The target was the N terminus of a type I restriction enzyme R protein (HSDR_N) from Cytophagia.

Target sequence: MAYSDFTMTELSKKFGLKEKKAHLFSLQAITPLPPSESLVRDLEEAALLPILSEKAKSENMIAPILREVWRKSDRQFHFYSGYSFNISEEDKLVGVCDYLFSTEQSIEIRSIVFCVVEAKNRAIEEGIPQAFAEMYAAQIFNLRNDKPTPIIYGCVTNGYDWLFLKLDHQDAYIDLQRYYSGTNELPILLSILKQIADFYMKKD

Starting nanobody, numbered sequentially along the chain: QLQLVESGGGLVQAGGSLRLSCTASGSDQYMGWFRQGPGKEREFVAYILGPLGKTYYADSVKGRFTISRDNAKNTLYLQMNSLKSEDTAVYYCAAMLKGGRYGAVWGKGTRVTVSS

In silico complex, binder last:
């Protein structure tokens, strides 16, 4: 798939993205966000299942957390799973994206603000170029739909480790802090995901 | 503070050409053109995104319009050829601000009228 074929070198040469590392979220401002009883049950049940495929991991470990974010955003921070996101054949910005978030629920998606990439049993770092390619494509998509969006957030996850990304113009920020879906760490992870939702849900 | 000043609008006959200019008071890496026709919502026309040279066009203008930028002059151009009556609109220069979550800085606009 073309998004998954990018390297950071190609993104730099082709689109001028500049890799940077930063703390994306204030550690002092992180207030843990308790998971719902529904999410706790879903994750506990998932731990009893044989999670042997990337599809099973997506369905049982990743999607429940993303659905919790949708729920905690008063069902306004929507996501689309396995969505064909074909923005530019010339630039090879084409392929199926694992999860794309929008502030609008619609059959006709008009803006994408947050891209979640599954690492698919590889190192988290190997998914970073794919995520930035999708985030860059989202900038183009939003422009074409008259919704200029200078900042696009992203994330790479294997279901346990969650690494956040931010694209601001050509600056491709990789978070210095990782987050985790373990029982004691999940409230922090949910807080980070909620902060991303809140960032886009606020009116300027 | 970033300010964008458009110029080059006017009255032109269908099939004609016109070149719009937008002078920025500061440097910006992501700039483009939008337009608003009579009774319509503002719509995307063309944009330069990423390192200078990646251009993107609305389908309605592809092949007829060319966006370019002179970085030394901080000036964005829109060359409009084969103009049609549906190209009649106020044309706005826009730039995306660093660190902003939504929206763009807009110029005041320049009117283009295409007569048949």
């Amino acid at each position: 798939m073309a998004y998954s074929d990018f390297t950071m070198t190609e993104l730099s040469k082709k689109f001028g993205l500049k890799e940077k590392k930063a703390h994306l979220f204030s550690l002092q401002a992180i207030t843990p966000l308790p998971p719902s009883e529904s999410l706790v049950r879903d994750l506990e049940e998932a731990a009893l299942l044989p999670i042997l495929s990337e599809k099973a991991k997506s369905e049982n470990m990743i999607a429940p957390i993303l659905r919790e974010v949708w729920r905690k955003s008063d069902r306004q921070f929507h996501f689309y799973s396995g969505y064909s996101f074909n923005i530019s054949e010339e630039d090879k910005l084409v392929g199926v994206c694992d999860y794309l978030f929008s502030t609008e629920q619609s059959i006709e998606i008009r803006s994408i603000v947050f891209c979640v990439v599954e690492a698919k049993n590889r190192a988290i770092e190997e998914g970073i170029p794919q995520a930035f390619a999708e985030m860059y494509a989202a900038q183009i998509f939003n422009l074409r739909n008259d919704k200029p969006t200078p900042i696009i957030y992203g994330c790479v996850t294997n279901g346990y480790d969650w690494l956040f990304l931010k694209l601001d113009h050509q600056d491709a920020y990789i978070d210095l802090q990782r987050y985790y879906s373990g029982t004691n760490e999940l409230p922090i992870l949910l807080s980070i995901l909620k902060q991303i939702a809140d960032f886009y849900m606020k009116k300027d | 503070q970033l300010q964008l000043v458009e110029s080059g609008g006017g009255l032109v006959q269908a099939g004609g050409s016109l070149r719009l200019s937008c002078t920025a008071s500061g440097s910006d890496q992501y700039m483009g053109w939008f337009r608003q026709g009579p009774g319509k919502e503002r719509e995307f026309v063309a944009y330069i995104l990423g390192p200078l040279g990646k251009t993107y066009y609305a389908d309605s203008v592809k092949g007829r319009f060319t966006i370019s930028r002179d970085n030394a002059k901080n000036t964005l151009y829109l060359q409009m050829n084969s103009l049609k009556s549906e190209d009649t609109a106020v044309y706005y220069c826009a730039a995306m601000l660093k660190g902003g979550r939504y929206g763009a800085v807009w110029g005041k606009g320049t009117r283009v009228t295409v007569s048949s």

Every structure and binding outcome here came from prediction, and none was measured.

## Mutant 1: G103A

Given G103A, the model expected weaker binding than for the starting nanobody, which remained the working design. The binder's G103 had made a main-chain hydrogen bond with target P148, and the alanine mutant could not be placed reliably. A methyl group may have crowded this close approach or disfavored the backbone conformation it required.

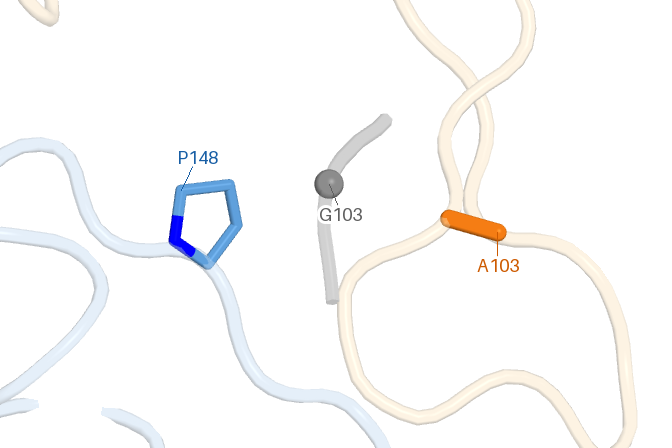
G103A beside target P148, with the old side chain gray, the new one orange and target residues blue. Throughout, dashed lines are the polar contacts of just the one model drawn; the discussion ignores those that don't recur across predictions.

## Mutant 2: G50A/Y102D

The predicted effect of G50A/Y102D was a large loss of binding, and the pair was dropped. Binder G50 had only grazed target F15, whereas Y102 lay against target T149 and Y200 and hydrogen-bonded to the Y200 backbone. No convincing complex emerged. A short carboxylate would plausibly miss those contacts, but neither replacement was tested alone.

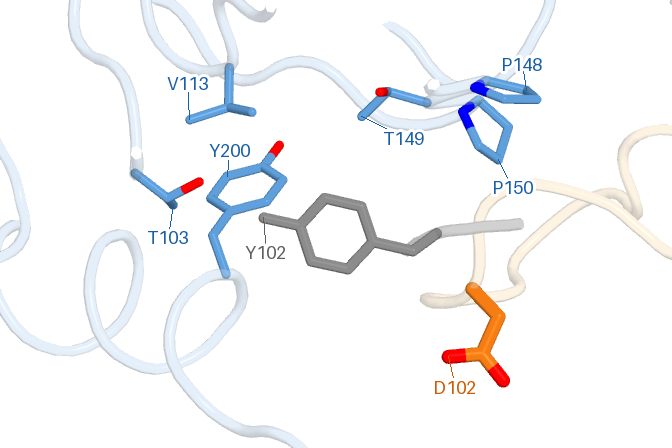
Y102D with target T149, Y200 and neighboring residues.

## Mutant 3: K54R/L97F

All told, K54R/L97F was predicted to bind more weakly and was not kept. Binder K54 had formed a salt bridge with target D91, and L97 had brushed target P150 and H169. The mutant's placement was uncertain. Since arginine preserved the charge, added bulk at either position was a possible cause.

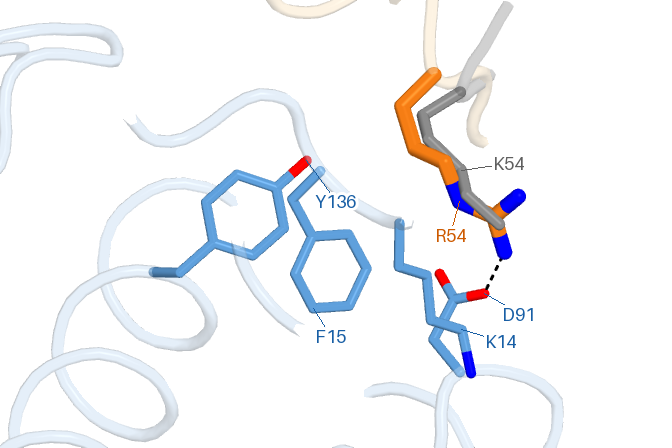
K54R with target K14, F15, D91 and Y136.

## Mutant 4: G50A/R101K

For the modelled complex, G50A/R101K sharply reduced affinity and was set aside. Binder R101 had rested against target F199 and K202, hydrogen-bonded to the F199 backbone and paired with D204. No dependable pose remained. Lysine retains the charge without arginine's broad hydrogen-bonding group, although G50A, near target F15, was also suspect, having now appeared in two large losses.

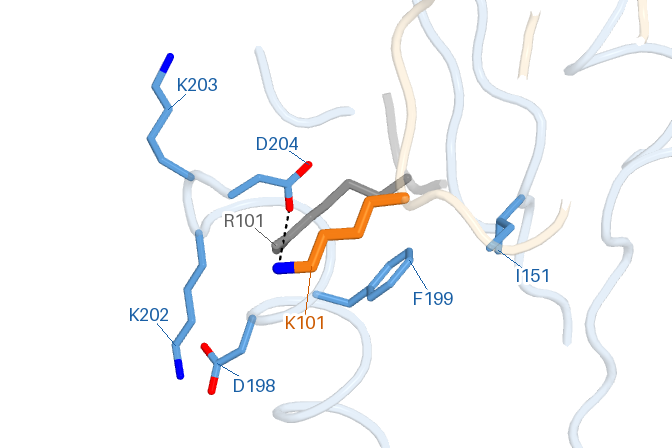
R101K with target F199, K202, D204 and nearby residues.

## Mutant 5: L97V

L97V probably improved binding, by the model's estimate, and entered the working design. Valine, like leucine, only skimmed target P150 and H169, so the local contacts did not explain the gain. Elsewhere, binder L52 came to lie against target F15, suggesting that the smaller, branched residue helped indirectly by changing how the nanobody sat.

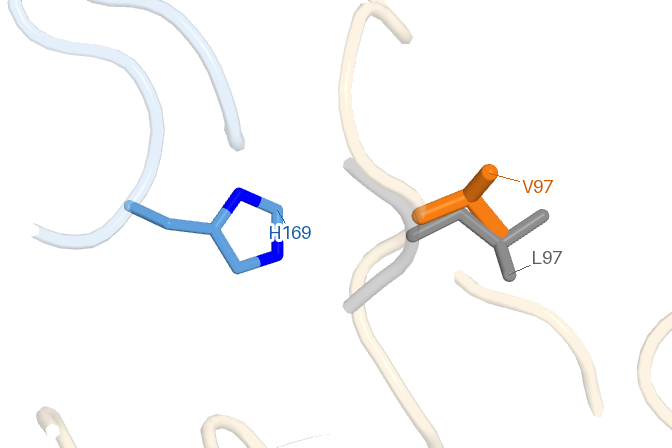
L97V beside target H169.

## Mutant 6: R101I

Given R101I, the model expected greatly diminished binding, so arginine stayed. In the working design it had hydrogen-bonded to the backbone of target F199 and K202, leaned on both and formed a salt bridge with D204. Isoleucine gave no trustworthy pose. This single replacement isolated the position and suggested that a hydrophobic side chain could not stand in for the polar network.

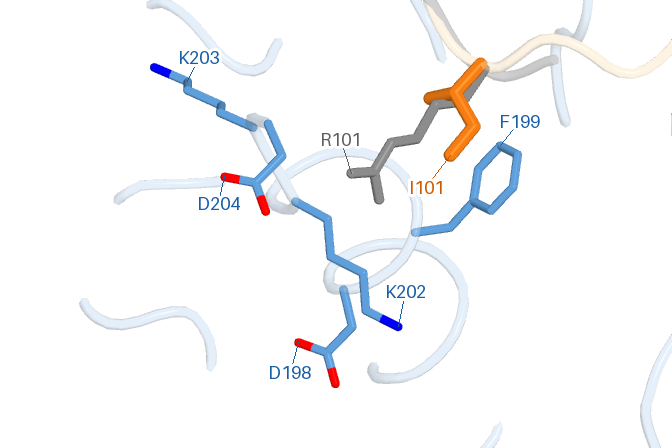
R101I with target D198, F199 and K202 through D204.

## Mutant 7: L52I/K98L

With L52I/K98L, predicted binding fell far below that of the working design, and neither replacement was retained. Binder L52 had covered target K14, F15 and G16, while K98 ran along target D168 and H169 and paired with D171. The mutant could not be positioned with confidence. Leucine cannot form that salt bridge, a plausible cost, though altered branching at position 52 may have contributed.

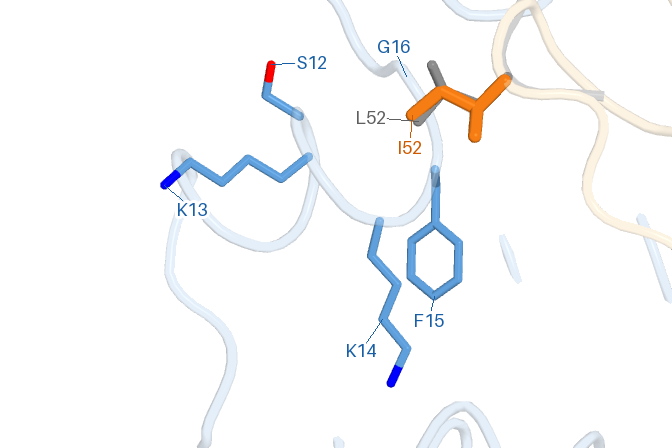
L52I beside the target stretch from S12 to G16.

## Mutant 8: M96I

Overall, M96I was computed to bind much more weakly and was discarded. The binder's methionine had fitted against target P148 and P150 while its backbone hydrogen-bonded to H169. No reliable arrangement was found for isoleucine. Being shorter and branched near the backbone, it may have been unable to follow the proline surface as flexible methionine did.

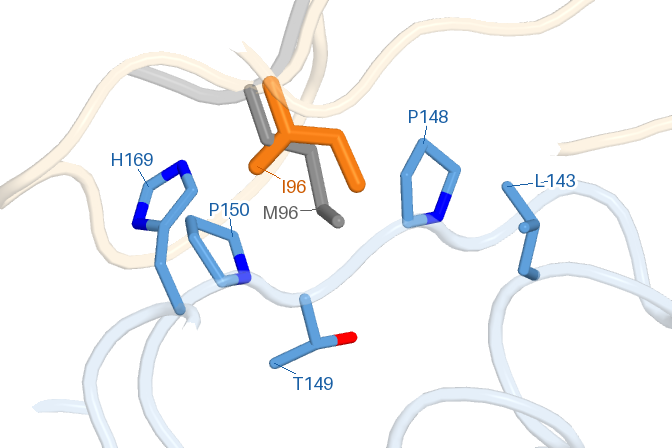
M96I with target L143, P148, T149, P150 and H169.

## Mutant 9: L49Q/R101N

For the binder in complex, L49Q/R101N was predicted to lower affinity severely, leaving the working design unchanged. Binder L49 had contacted target Y136 and I140, and R101 had engaged target F199, K202 and D204. The new pose was unresolved. Short, neutral asparagine could not keep the salt bridge, consistent with R101I, but any cost of putting polar glutamine on a hydrophobic surface could not be separated out.

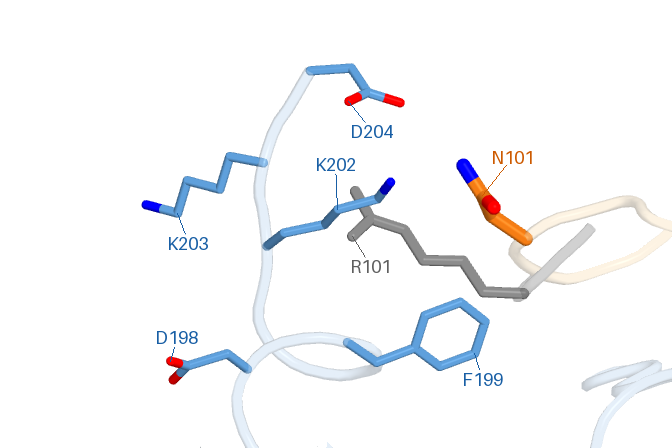
R101N with target F199, K202, D204 and their neighbors.

## Mutant 10: G99L

G99L probably impaired binding badly, according to the prediction, and glycine was kept. The backbone of binder G99 had hydrogen-bonded to target D168, and the mutant yielded no credible complex. Leucine may have lacked room there, or the loop may have needed a turn that glycine makes more easily.

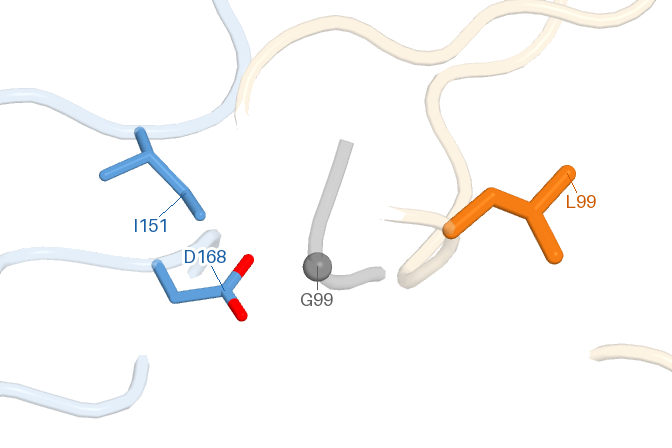
G99L laid onto the earlier design's pose, with target I151 and D168.

## Mutant 11: L52W

Given L52W, the model expected diminished binding, and leucine stayed. Where leucine had spanned target K14, F15 and G16, tryptophan held only G16. Binder Y30 gained packing against target Q170, but binder F44 lost its backbone hydrogen bond to target D146. The large, rigid ring apparently fitted this helix end less well.

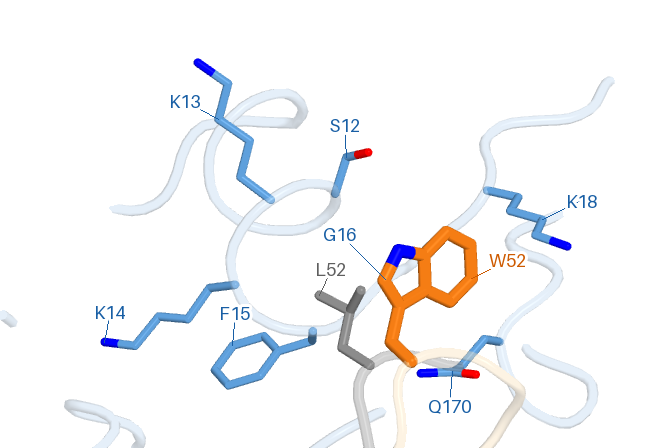
L52W with target S12 through G16, K18 and Q170.

## Mutant 12: K54N

The effect of K54N on predicted binding was a large improvement, and it joined L97V in the working design. Lysine had touched target F15 and paired with D91. Asparagine instead hydrogen-bonded to the backbone of target K14, and binder L49 gained a backbone hydrogen bond to target Y136. Surface salt bridges often contribute little, and a short, neutral amide may have allowed a better fit beside the target's lysine.

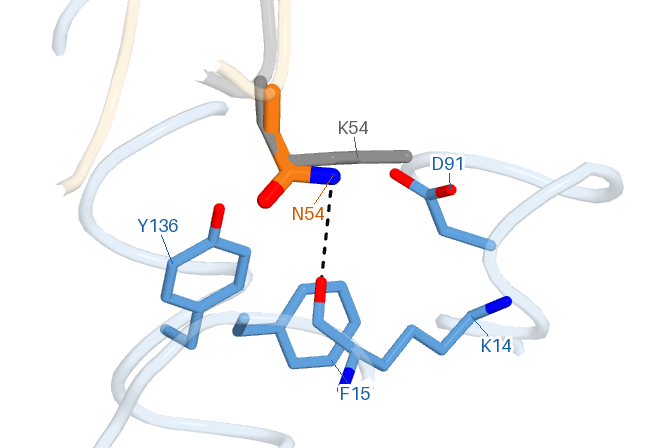
K54N with target K14, F15, D91 and Y136.

## Mutant 13: Y47V/Y56W

All told, Y47V/Y56W was predicted to bind far more weakly and was dropped. Valine preserved the contact with target L143. Tryptophan kept tyrosine's contacts with target Y136 and I140 and spread over S88, D91 and L93, but gave up the hydrogen bond to D91.

Elsewhere, binder Y30 reached target Q139, and binder R42 paired with target D146. However, binder F44 and L49 lost their backbone hydrogen bonds, and L52 left target F15. The new contacts seemingly came at the expense of the overall fit, though neither replacement could be singled out.

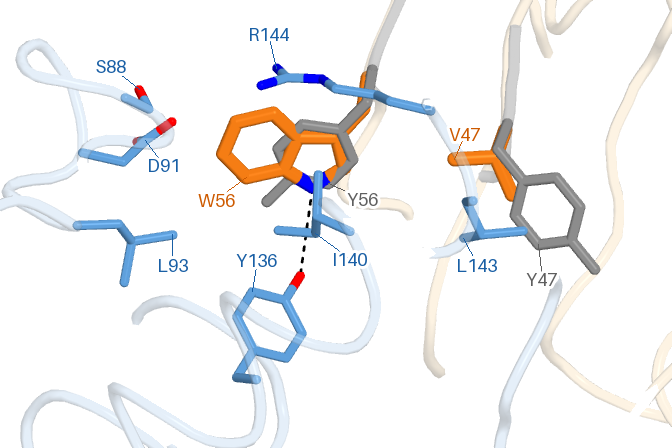
Y47V/Y56W with target S88, D91, L93, Y136, I140, L143 and R144.

## Mutant 14: Y102R

In the modelled complex, Y102R was roughly neutral for affinity and was not adopted. Tyrosine had hydrogen-bonded to target T103 and nestled against V113, T149 and Y200. Arginine instead bonded to the backbone of target Y200 and K202, while binder M96 lost contact with target T149. The new hydrogen bonds apparently made up for what was lost.

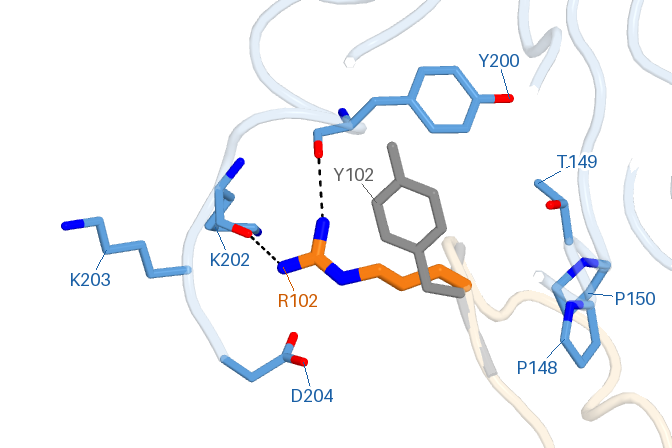
Y102R with target T149, Y200, K202 and surrounding residues.

## Mutant 15: Y47F/G100Q

Y47F/G100Q probably strengthened binding, as modelled, and both replacements were carried forward. Phenylalanine met target L143 as tyrosine had. Glutamine preserved glycine's main-chain hydrogen bond with target I151 and added packing against P150, although binder M96 lost contact with target T149. The added packing or the removal of the hydroxyl could have helped, but they were not tested separately.

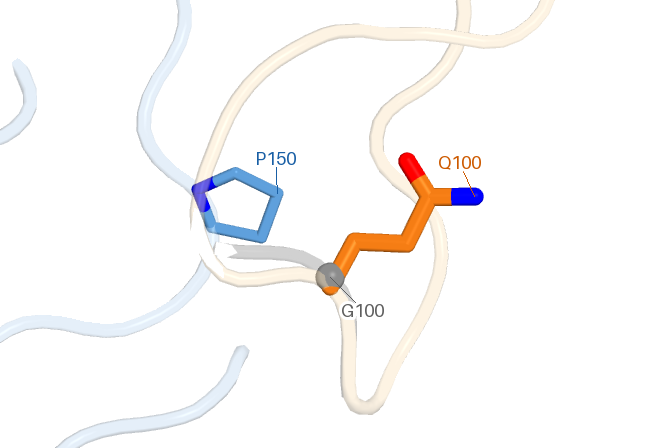
G100Q beside target P150.

## Mutant 16: L49W/G103I

Given L49W/G103I, the model expected much weaker binding, and the working design stood. Tryptophan extended from target Y136 across Q139, I140 and L143 and hydrogen-bonded to Q139, but lost leucine's backbone bond to Y136. Isoleucine touched target P148 without glycine's main-chain bond.

Binder Y56 and Q100 also lost their hydrogen bonds to target D91 and I151, and binder A104 left target P148. Bulk at either site may have pushed the partners out of register, which at position 103 would agree with G103A.

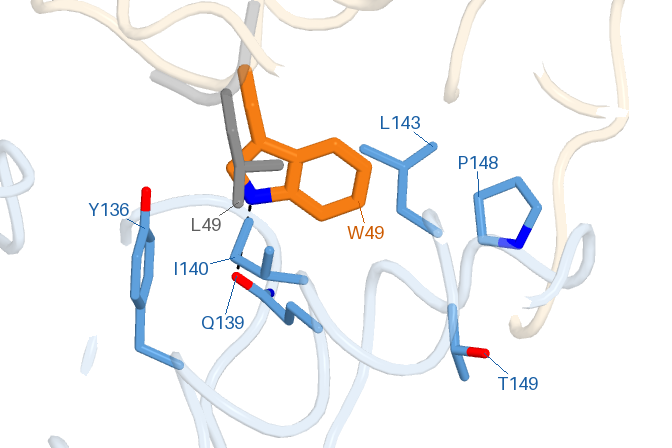
L49W with target Y136, Q139, I140, L143 and nearby residues.

## The final design and what the target favors

The best design carried Y47F/K54N/L97V/G100Q. It was predicted to bind far better than the starting nanobody, through a confidently modelled interface.

Final sequence: QLQLVESGGGLVQAGGSLRLSCTASGSDQYMGWFRQGPGKEREFVAFILGPLGNTYYADSVKGRFTISRDNAKNTLYLQMNSLKSEDTAVYYCAAMVKGQRYGAVWGKGTRVTVSS

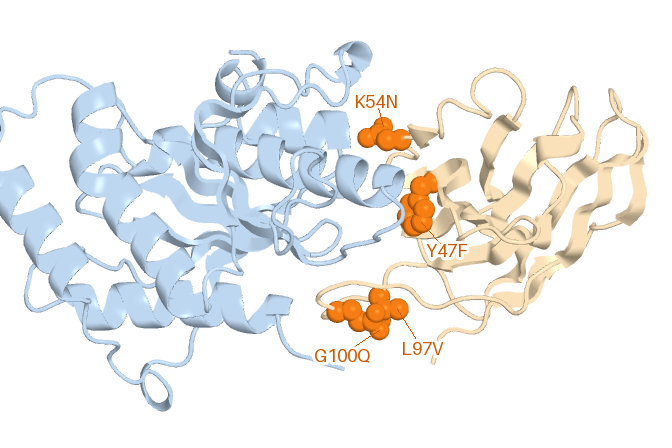
The whole final complex, with the target pale blue, the binder pale orange and side chains that differ from the start as orange spheres.

The predictions favored a binder whose loop from 96 to 104 lay close enough for its backbone to hydrogen-bond with target P148, I151, D168 and H169. Single replacements supported flexible methionine at 96, glycine at 99 and 103, compact valine at 97, and arginine at 101 facing target F199, K202 and D204. Position 102 accepted tyrosine or arginine, both long hydrogen-bond donors. Support for lysine at 98, opposite target D171, and glutamine at 100, against target P150, came only from paired replacements.

Along the target's helices, the predictions favored leucine at binder position 52 and a short, neutral amide at 54, both near target K14. Less directly, they supported binder F47 and L49 against target L143 and Y136, and binder Y56 bonded to target D91. They argued against filling the glycine positions at 99 and 103, stripping the polar contacts from position 101, and adding large aromatic side chains that cost backbone hydrogen bonds, even where those rings touched more of the target.